Scientist: The surface this binder covers on 3-oxoacyl-[acyl-carrier protein] reductase, from Pseudomonadota, takes in helices, loops and a strand. The binder is a 73-residue miniprotein.

The target sequence is: MFDAAEAAFGGIDVLVNNAGIMMLSSLAQTDDENFDRQIGVNLRGTFNTLREAARRLRHGGRVINFSTSTVGLKLETYSVYAATKAAVETLTAIMAKEMRGRNITVNAIAPGPVATDLFLNDKSEELVARMAKMNPLERLGTPEDIASAVAFLAGPDGGWINGQTLRANGGMI

The starting binder is: LSEEEKELLAVAFADSEDEEHKEKSYLYKKALVKAIVKKLSKKFRVLSVDEEGNPVLVDSKGKIKFVLMNSFV

Structure prediction before any mutation:
Amino acid sequence: MFDAAEAAFGGIDVLVNNAGIMMLSSLAQTDDENFDRQIGVNLRGTFNTLREAARRLRHGGRVINFSTSTVGLKLETYSVYAATKAAVETLTAIMAKEMRGRNITVNAIAPGPVATDLFLNDKSEELVARMAKMNPLERLGTPEDIASAVAFLAGPDGGWINGQTLRANGGMI
Amino acid sequence: LSEEEKELLAVAFADSEDEEHKEKSYLYKKALVKAIVKKLSKKFRVLSVDEEGNPVLVDSKGKIKFVLMNSFV
């Protein structure tokens, strides 16, 4: 990954860790395969890229990790998923401190519920309206809402935001 | 939450491996990656990793290069 980017572009400026899987189950019913898959993708996968970035990301670079608002919501059946994402938030804050002197920021985004038009077309208007009202902006997020937050953190205007988890959920929590 | 509301939330958080929701979660992630790349392609060299751990490689000067590899851990 970093080898290919260095050969093609002379290095990497921005790392976005968008990987994640969610396999909902109560704690009592979560089997080892479920647990191991979520740990492997969400935590191990993120750690592997962060370890390389800590070594090789260019000075003035940016790291944006993906957490989730479910870390704060603490919903039943989300325990392993949310735990892996909370671990990512901790890695984020600590890596930010370790990048001292390299002008690198390391942050996480914690999205709330997001929908596309395709997602909404087969749902009742009443269900969509109830879910939209779960936040004070009274709408579901869009991919563009989250991408705007990523771009802001990645850009020059985000250069004083460091080691933070930014909830992008319309004020849901 | 009702069962219908729980189902909507699971899809809306975009990481679902549930067979009934997996396709919609994947389409959301593709739309998100496309939106991120569009906003960043004018300014930065960017590396992103998708839901399966596959690297997504982008050129900050407007050249976009994706490497999609299926990685299973």
């Amino acid at each position: 990954m970093f080898d290919a980017a260095e050969a093609a572009f002379g290095g990497i400026d921005v790392l976005v860790n968008n990987a994640g899987i969610m396999m909902l189950s109560s704690l009592a019913q979560t089997d080892d395969e479920n647990f191991d898959r979520q740990i492997g993708v969400n935590l191990r996968g993120t750690f592997n890229t962060l370890r390389e970035a800590a070594r090789r990301l260019r000075h003035g670079g940016r790291v944006i990790n993906f957490s989730t608002s479910t870390v704060g919501l603490k919903l039943e059946t989300y325990s392993v998923y949310a735990a892996t994402k909370a671990a990512v938030e901790t890695l984020t804050a600590i890596m930010a401190k370790e990048m001292r002197g390299r002008n690198i920021t390391v942050n996480a985004i914690a999205p709330g519920p997001v929908a596309t038009d395709l997602f909404l077309n087969d749902k009742s208007e009443e269900l969509v309206a109830r879910m939209a009202k779960m936040n004070p902006l009274e709408r579901l997020g869009t991919p563009e809402d989250i991408a705007s937050a990523v771009a802001f953190l990645a850009g020059p205007d985000g250069g004083w935001i460091n080691g933070q988890t930014l909830r992008a959920n319309g004020g849901m929590i | 939450l009702s069962e219908e509301e729980k189902e909507l939330l699971a899809v809306a958080f975009a990481d679902s491996e549930d067979e009934e929701h997996k396709e919609k979660s994947y389409l959301y992630k593709k739309a998100l990656v496309k939106a991120i790349v569009k906003k960043l392609s004018k300014k930065f060299r960017v590396l992103s990793v998708d839901e399966e751990g596959n690297p997504v490689l982008v050129d900050s000067k407007g050249k976009i290069k994706f490497v999609l590899m299926n990685s299973f851990v």

Colleague: Every structure and binding verdict here is computed, not measured. Residue names such as F119 mean the target's unless we say otherwise, and "position" always refers to the binder.

Scientist: The first candidate has L to F at position 8 and A to G at position 14. The leucine, in helix 1, rests against F119, K123, L127 and M131; the loop alanine has no lasting contact. Would you expect these changes to help engagement?

Colleague: Yes, they should help, and this becomes the template we build on. Phenylalanine also reaches L120 and L140, while glycine stays free. Fuller hydrophobic packing is a plausible reason, though the changes come together.

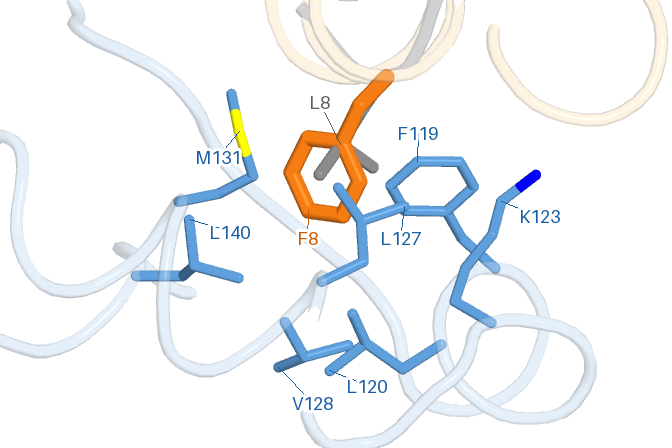
L to F at position 8 is shown with F119, L120 and L140, the old side chain gray, the new orange and target residues blue. Only one of the repeated predictions is pictured each time, with dashes for its possible hydrogen bonds; the discussion ignores those that don't recur across predictions.

Scientist: Take I to R at position 36 and K to Y at position 43, in helix 2. Isoleucine lies against A147 and V150; lysine grazes P156. Does this retain, exceed or fall short of the template's binding?

Colleague: It is predicted to exceed it, so both carry forward. Arginine keeps that packing and hydrogen-bonds to N18, and tyrosine covers A151, F152 and P156. Either could contribute, as could shifted contacts along the binder's strand 3.

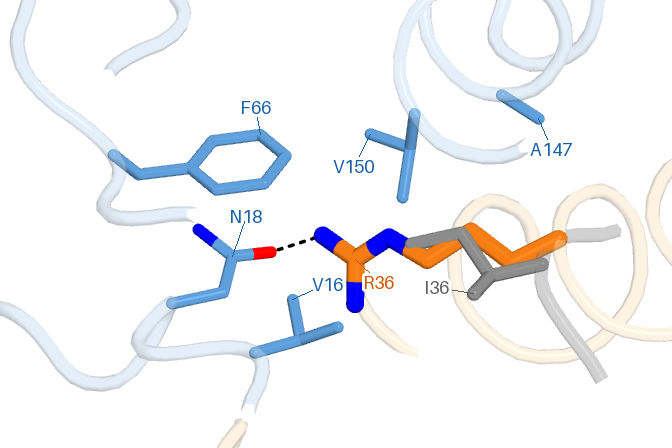
I to R at position 36 is shown with N18, A147 and V150.

Scientist: In which direction do L to I at position 68 and N to V at position 70 push binding? Both pair with the target's backbone from strand 3. Leucine touches M1, F2, I12 and L15; asparagine touches M1 and hydrogen-bonds to N17.

Colleague: Upward, in the prediction, and both join the template. Isoleucine keeps the same partners, while valine keeps only the backbone bonds. The contacts hardly explain the gain, but beta-branched residues generally favor strands and may steady this pairing.

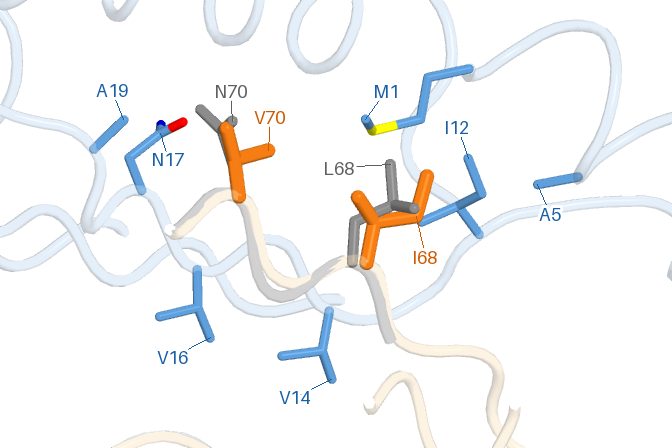
L to I at position 68 and N to V at position 70 appear with I12, V14 and V16.

Scientist: Are A to M at position 10 and Y to H at position 28 expected to increase affinity? Alanine brushes M22, L24 and Y78; tyrosine, in helix 2, leans on V114 and P143.

Colleague: No, a large decrease is expected, so the template stands. Methionine meets L24. Histidine leaves P143 for A115, T116, F119 and the V114 backbone. Position 31 also loses P143, suggesting that helix 2 sits less well, though either change could be responsible.

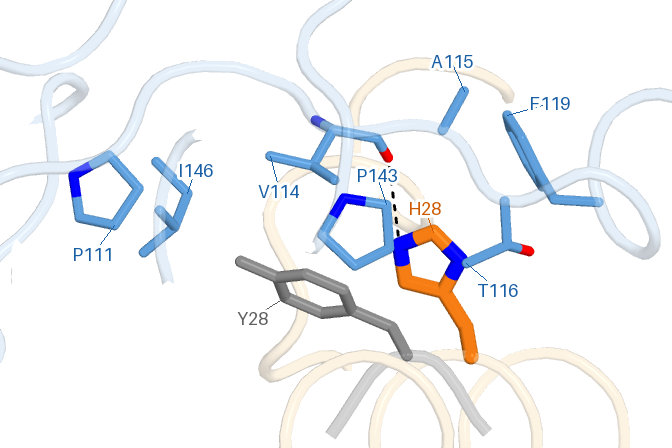
Y to H at position 28 is shown with V114, F119 and P143.

Scientist: Would you expect F to L at position 8 and F to N at position 66 to help? The first ring sits among F119, L120 and their neighbors; the second, on strand 3, touches F9 and I12.

Colleague: No, they should hinder engagement. Leucine gives up L120, K123 and L140. Asparagine keeps the strand pairing and adds hydrogen bonds to the F9 and G11 backbone. Thinner packing at position 8 would fit the first candidate, but isn't isolated here.

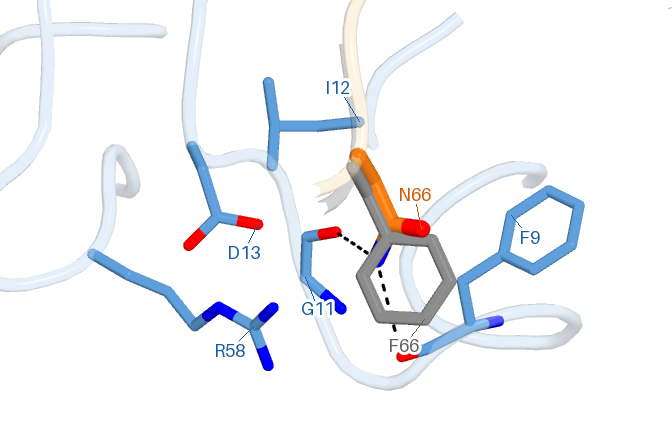
F to N at position 66 is shown with F9, G11 and I12.

Scientist: How do F to H at position 13 and D to N at position 15 compare with the template? Phenylalanine nestles among M22, T70, L73, Y78, G112 and P113. The loop aspartate touches G20 and I21 and hydrogen-bonds to Y81.

Colleague: Predicted binding falls short. Histidine loses M22, L73 and Y78, while asparagine keeps the Y81 hydrogen bond. A smaller, more polar ring probably suits this pocket less, though the lost charge may also matter.

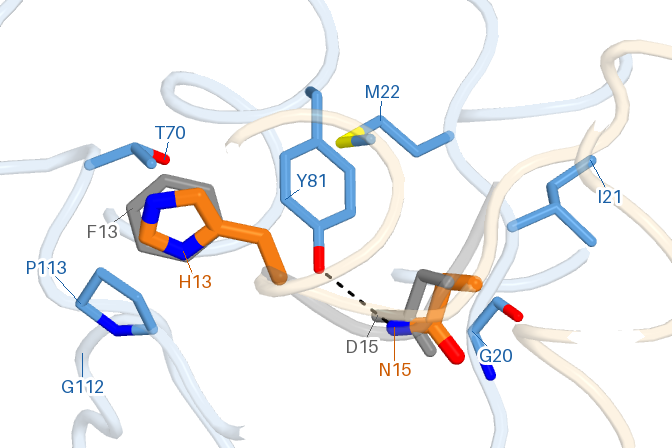
F to H at position 13 and D to N at position 15 appear with M22, T70 and Y81.

Scientist: Which way do A to Q at position 10 and D to E at position 15 push binding? They replace the alanine skimming L24 and the aspartate beside Y81.

Colleague: Nowhere much; modelled binding stays put, and so does the template. Glutamine settles against M22 and L24. Glutamate keeps Y81 and adds a salt bridge to K85. Perhaps ordering longer side chains costs what the added contacts bring.

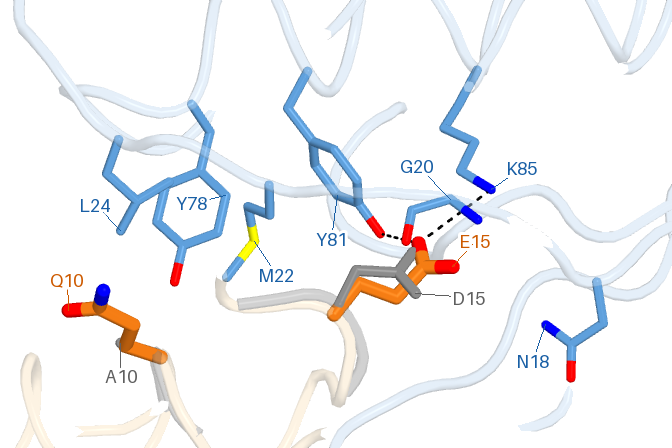
D to E at position 15 and A to Q at position 10 appear with L24, Y81 and K85.

Scientist: Should affinity rise with A to F at position 12 and L to Y at position 40? Alanine touches P113 and shares a backbone hydrogen bond with V114; leucine rests on A151.

Colleague: No, a steep drop is expected. Tyrosine still meets only A151. Phenylalanine spreads onto A115, F119 and L120, while positions 8 and 11 lose F119. The ring may displace its neighbors, though tyrosine could share the blame.

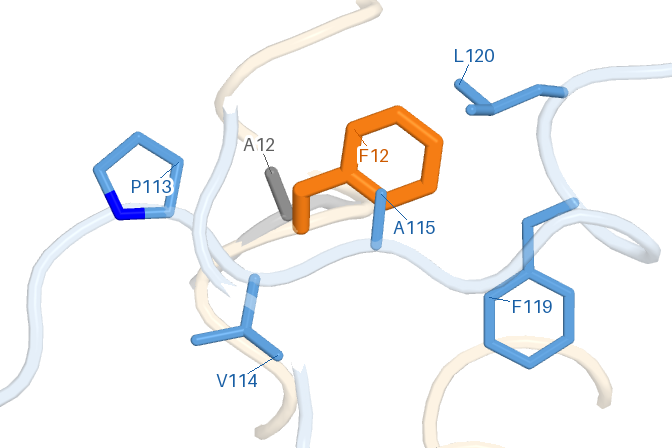
A to F at position 12 is shown with P113, F119 and L120.

Scientist: Would F to N at position 13 and L to N at position 32 help engagement? The ring occupies the pocket by L73 and Y78; the leucine, in helix 2, meets the target's F66, P143, I146 and A147.

Colleague: No, they should hinder it severely. Position 13 now hydrogen-bonds to T68 and Y81, and position 32 merely grazes P143. Those polar bonds probably cannot repay the hydrophobic packing lost at both sites.

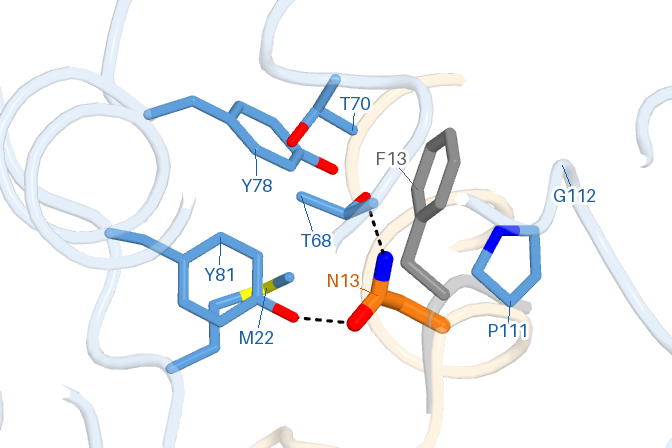
F to N at position 13 is shown with M22, T68 and Y81.

Scientist: Consider K to V at position 29 and L to I at position 32. Lysine hydrogen-bonds to the N18 and G20 backbone; leucine fills that patch around I146. Is the template's binding retained?

Colleague: It is predicted to fall far short. Valine hardly reaches N18, and isoleucine sits against A147 and V150, away from the target's F66, P143 and I146. Lost hydrogen bonds may matter, as may putting beta-branched residues in a helix.

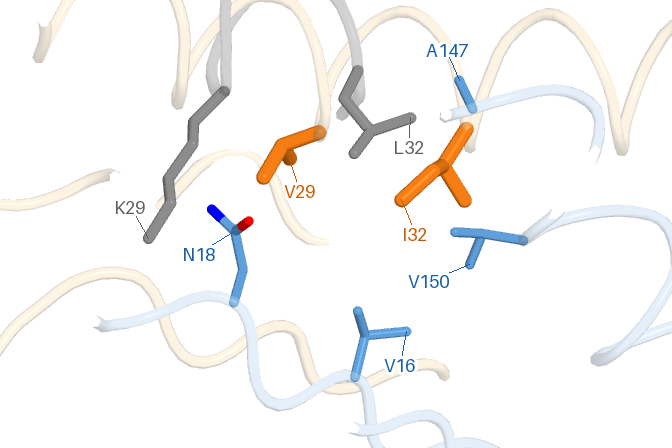
L to I at position 32 and K to V at position 29 appear with N18, A147 and V150, the old binder overlaid on the new pose.

Scientist: Where do L to P at position 40 and I to L at position 68 push binding? The leucine contacts A151; the isoleucine contacts M1, F2, I12 and L15.

Colleague: Sharply downward, by prediction. Proline makes no stable contact, while position 68 keeps its partners. Proline likely disturbs helix 2, since positions 36 and 39 also shed contacts, but the strand change may contribute.

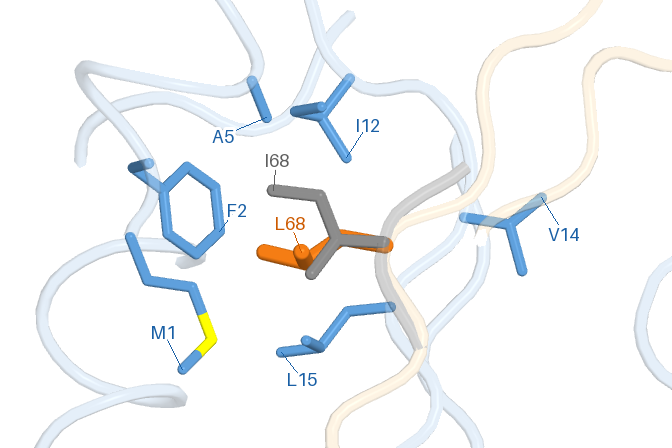
I to L at position 68 is shown with M1, I12 and L15.

Scientist: Is higher affinity expected from K to D at position 29 and I to Q at position 68? They replace the lysine bonded to N18 and G20 and that same strand isoleucine.

Colleague: No, a large decrease is expected. Aspartate only brushes N18; glutamine keeps the backbone pairing but loses F2. Aspartate cannot donate lysine's hydrogen bonds, and glutamine brings polarity to a greasy patch, so both plausibly hurt.

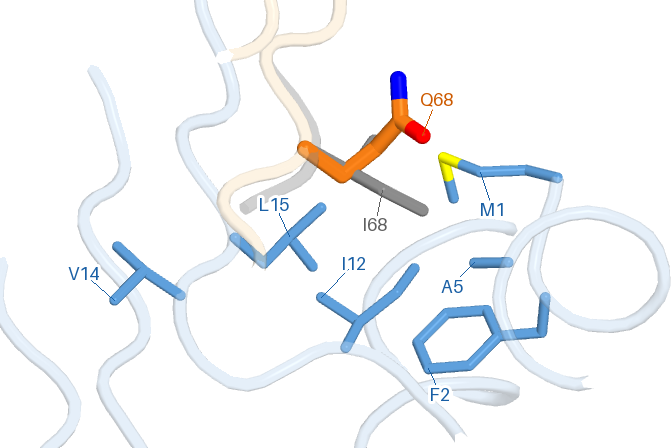
I to Q at position 68 is shown with F2, I12 and L15.

Scientist: Would you expect A to M at position 10 and F to Q at position 72 to help? Alanine skims M22, L24 and Y78, and the loop phenylalanine skims A19.

Colleague: No, they should greatly hinder engagement. Methionine meets L24; glutamine lightly touches A19, I21 and V41. These contacts don't explain it. Both candidates with this methionine lose P143 packing at positions 28 and 31, hinting at an indirect effect.

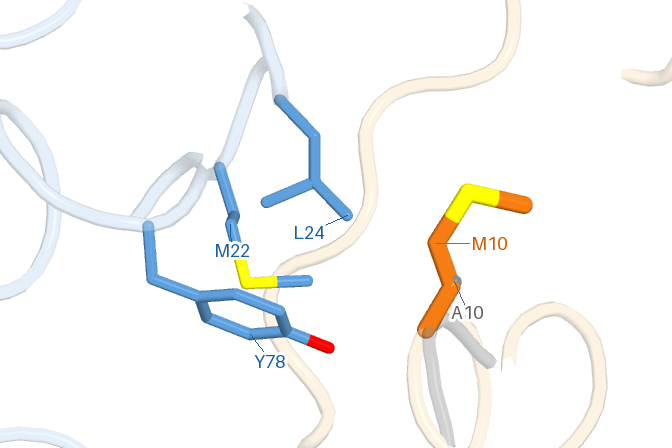
A to M at position 10 is shown with M22, L24 and Y78.

Scientist: Do K to V at position 29 and F to R at position 66 retain, exceed or fall short of the template's binding? Lysine holds the N18 and G20 backbone; phenylalanine covers F9 and I12.

Colleague: Computed binding falls far short. Valine has no lasting contact, while arginine keeps the ring's partners. Every candidate lacking this lysine fares much worse, suggesting that its reach matters, although it never changes alone.

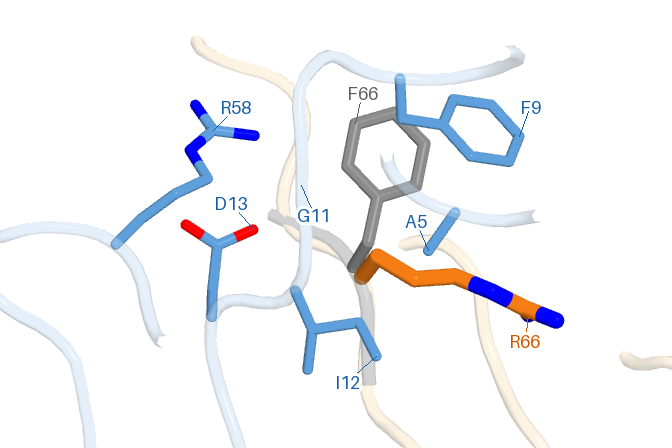
F to R at position 66 is shown with F9, I12 and R58.

Scientist: In which direction do M to W at position 69 and S to A at position 71 push binding? Methionine, on strand 3, touches V16; the loop serine grazes N18 and A19.

Colleague: Upward, in the prediction, and both are kept. Tryptophan spans V16, N18 and V150 and hydrogen-bonds to N18, while alanine sits much as serine does. The broad ring may fill this space better, though position 36 loses packing and neither change is isolated.

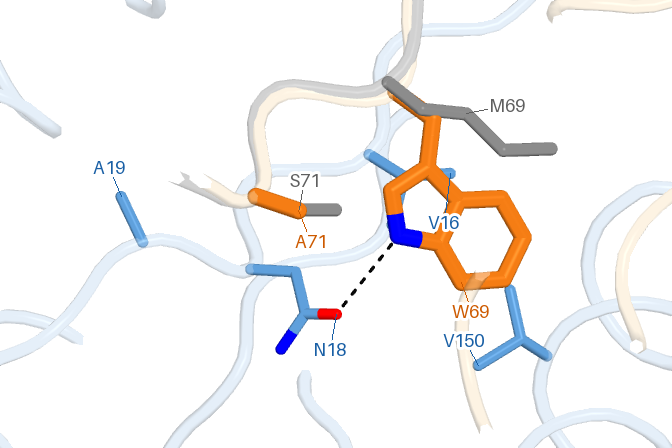
M to W at position 69 and S to A at position 71 appear with V16, N18 and V150.

Scientist: Which candidate is best overall?

Colleague: That last one, with predicted binding far above the start. It carries the binder's F8, G14, R36, Y43, I68, W69, V70 and A71.

Its sequence is: LSEEEKEFLAVAFGDSEDEEHKEKSYLYKKALVKARVKKLSKYFRVLSVDEEGNPVLVDSKGKIKFVIWVAFV

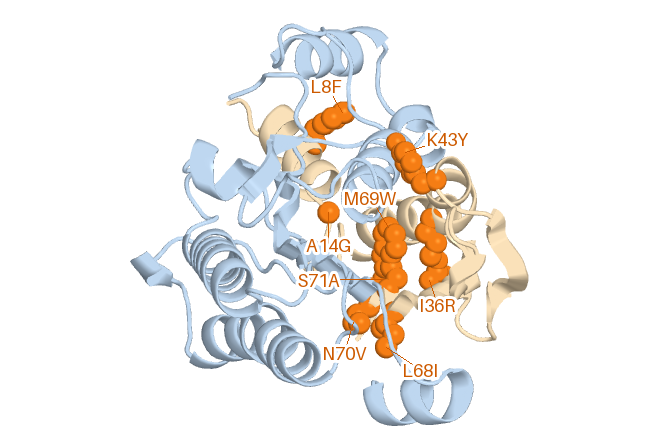
The whole final complex shows the target in pale blue and the binder in pale orange, with side chains that differ from the start as orange spheres.

Scientist: So what does this target want from a binder?

Colleague: Allowing for the paired changes, the predictions favor phenylalanine at positions 8 and 13 to fill hydrophobic pockets, with a small residue at 12. Along helix 2 they favor tyrosine at 28 and 43, leucine at 32 and 40, and lysine at 29 to reach the target's backbone. Arginine at 36 belongs to an improving pair, though its contacts fade in the final design. Strand 3 does best pairing with the target through beta-branched hydrophobic residues at 68 and 70, alongside aromatics at 66 and 69. Position 15 appears to accept either acidic residue.

The predictions disfavor candidates with polar residues at 13, 32 or 68, a short side chain at 29, bulk at 12, methionine at 10, or proline at 40 in helix 2.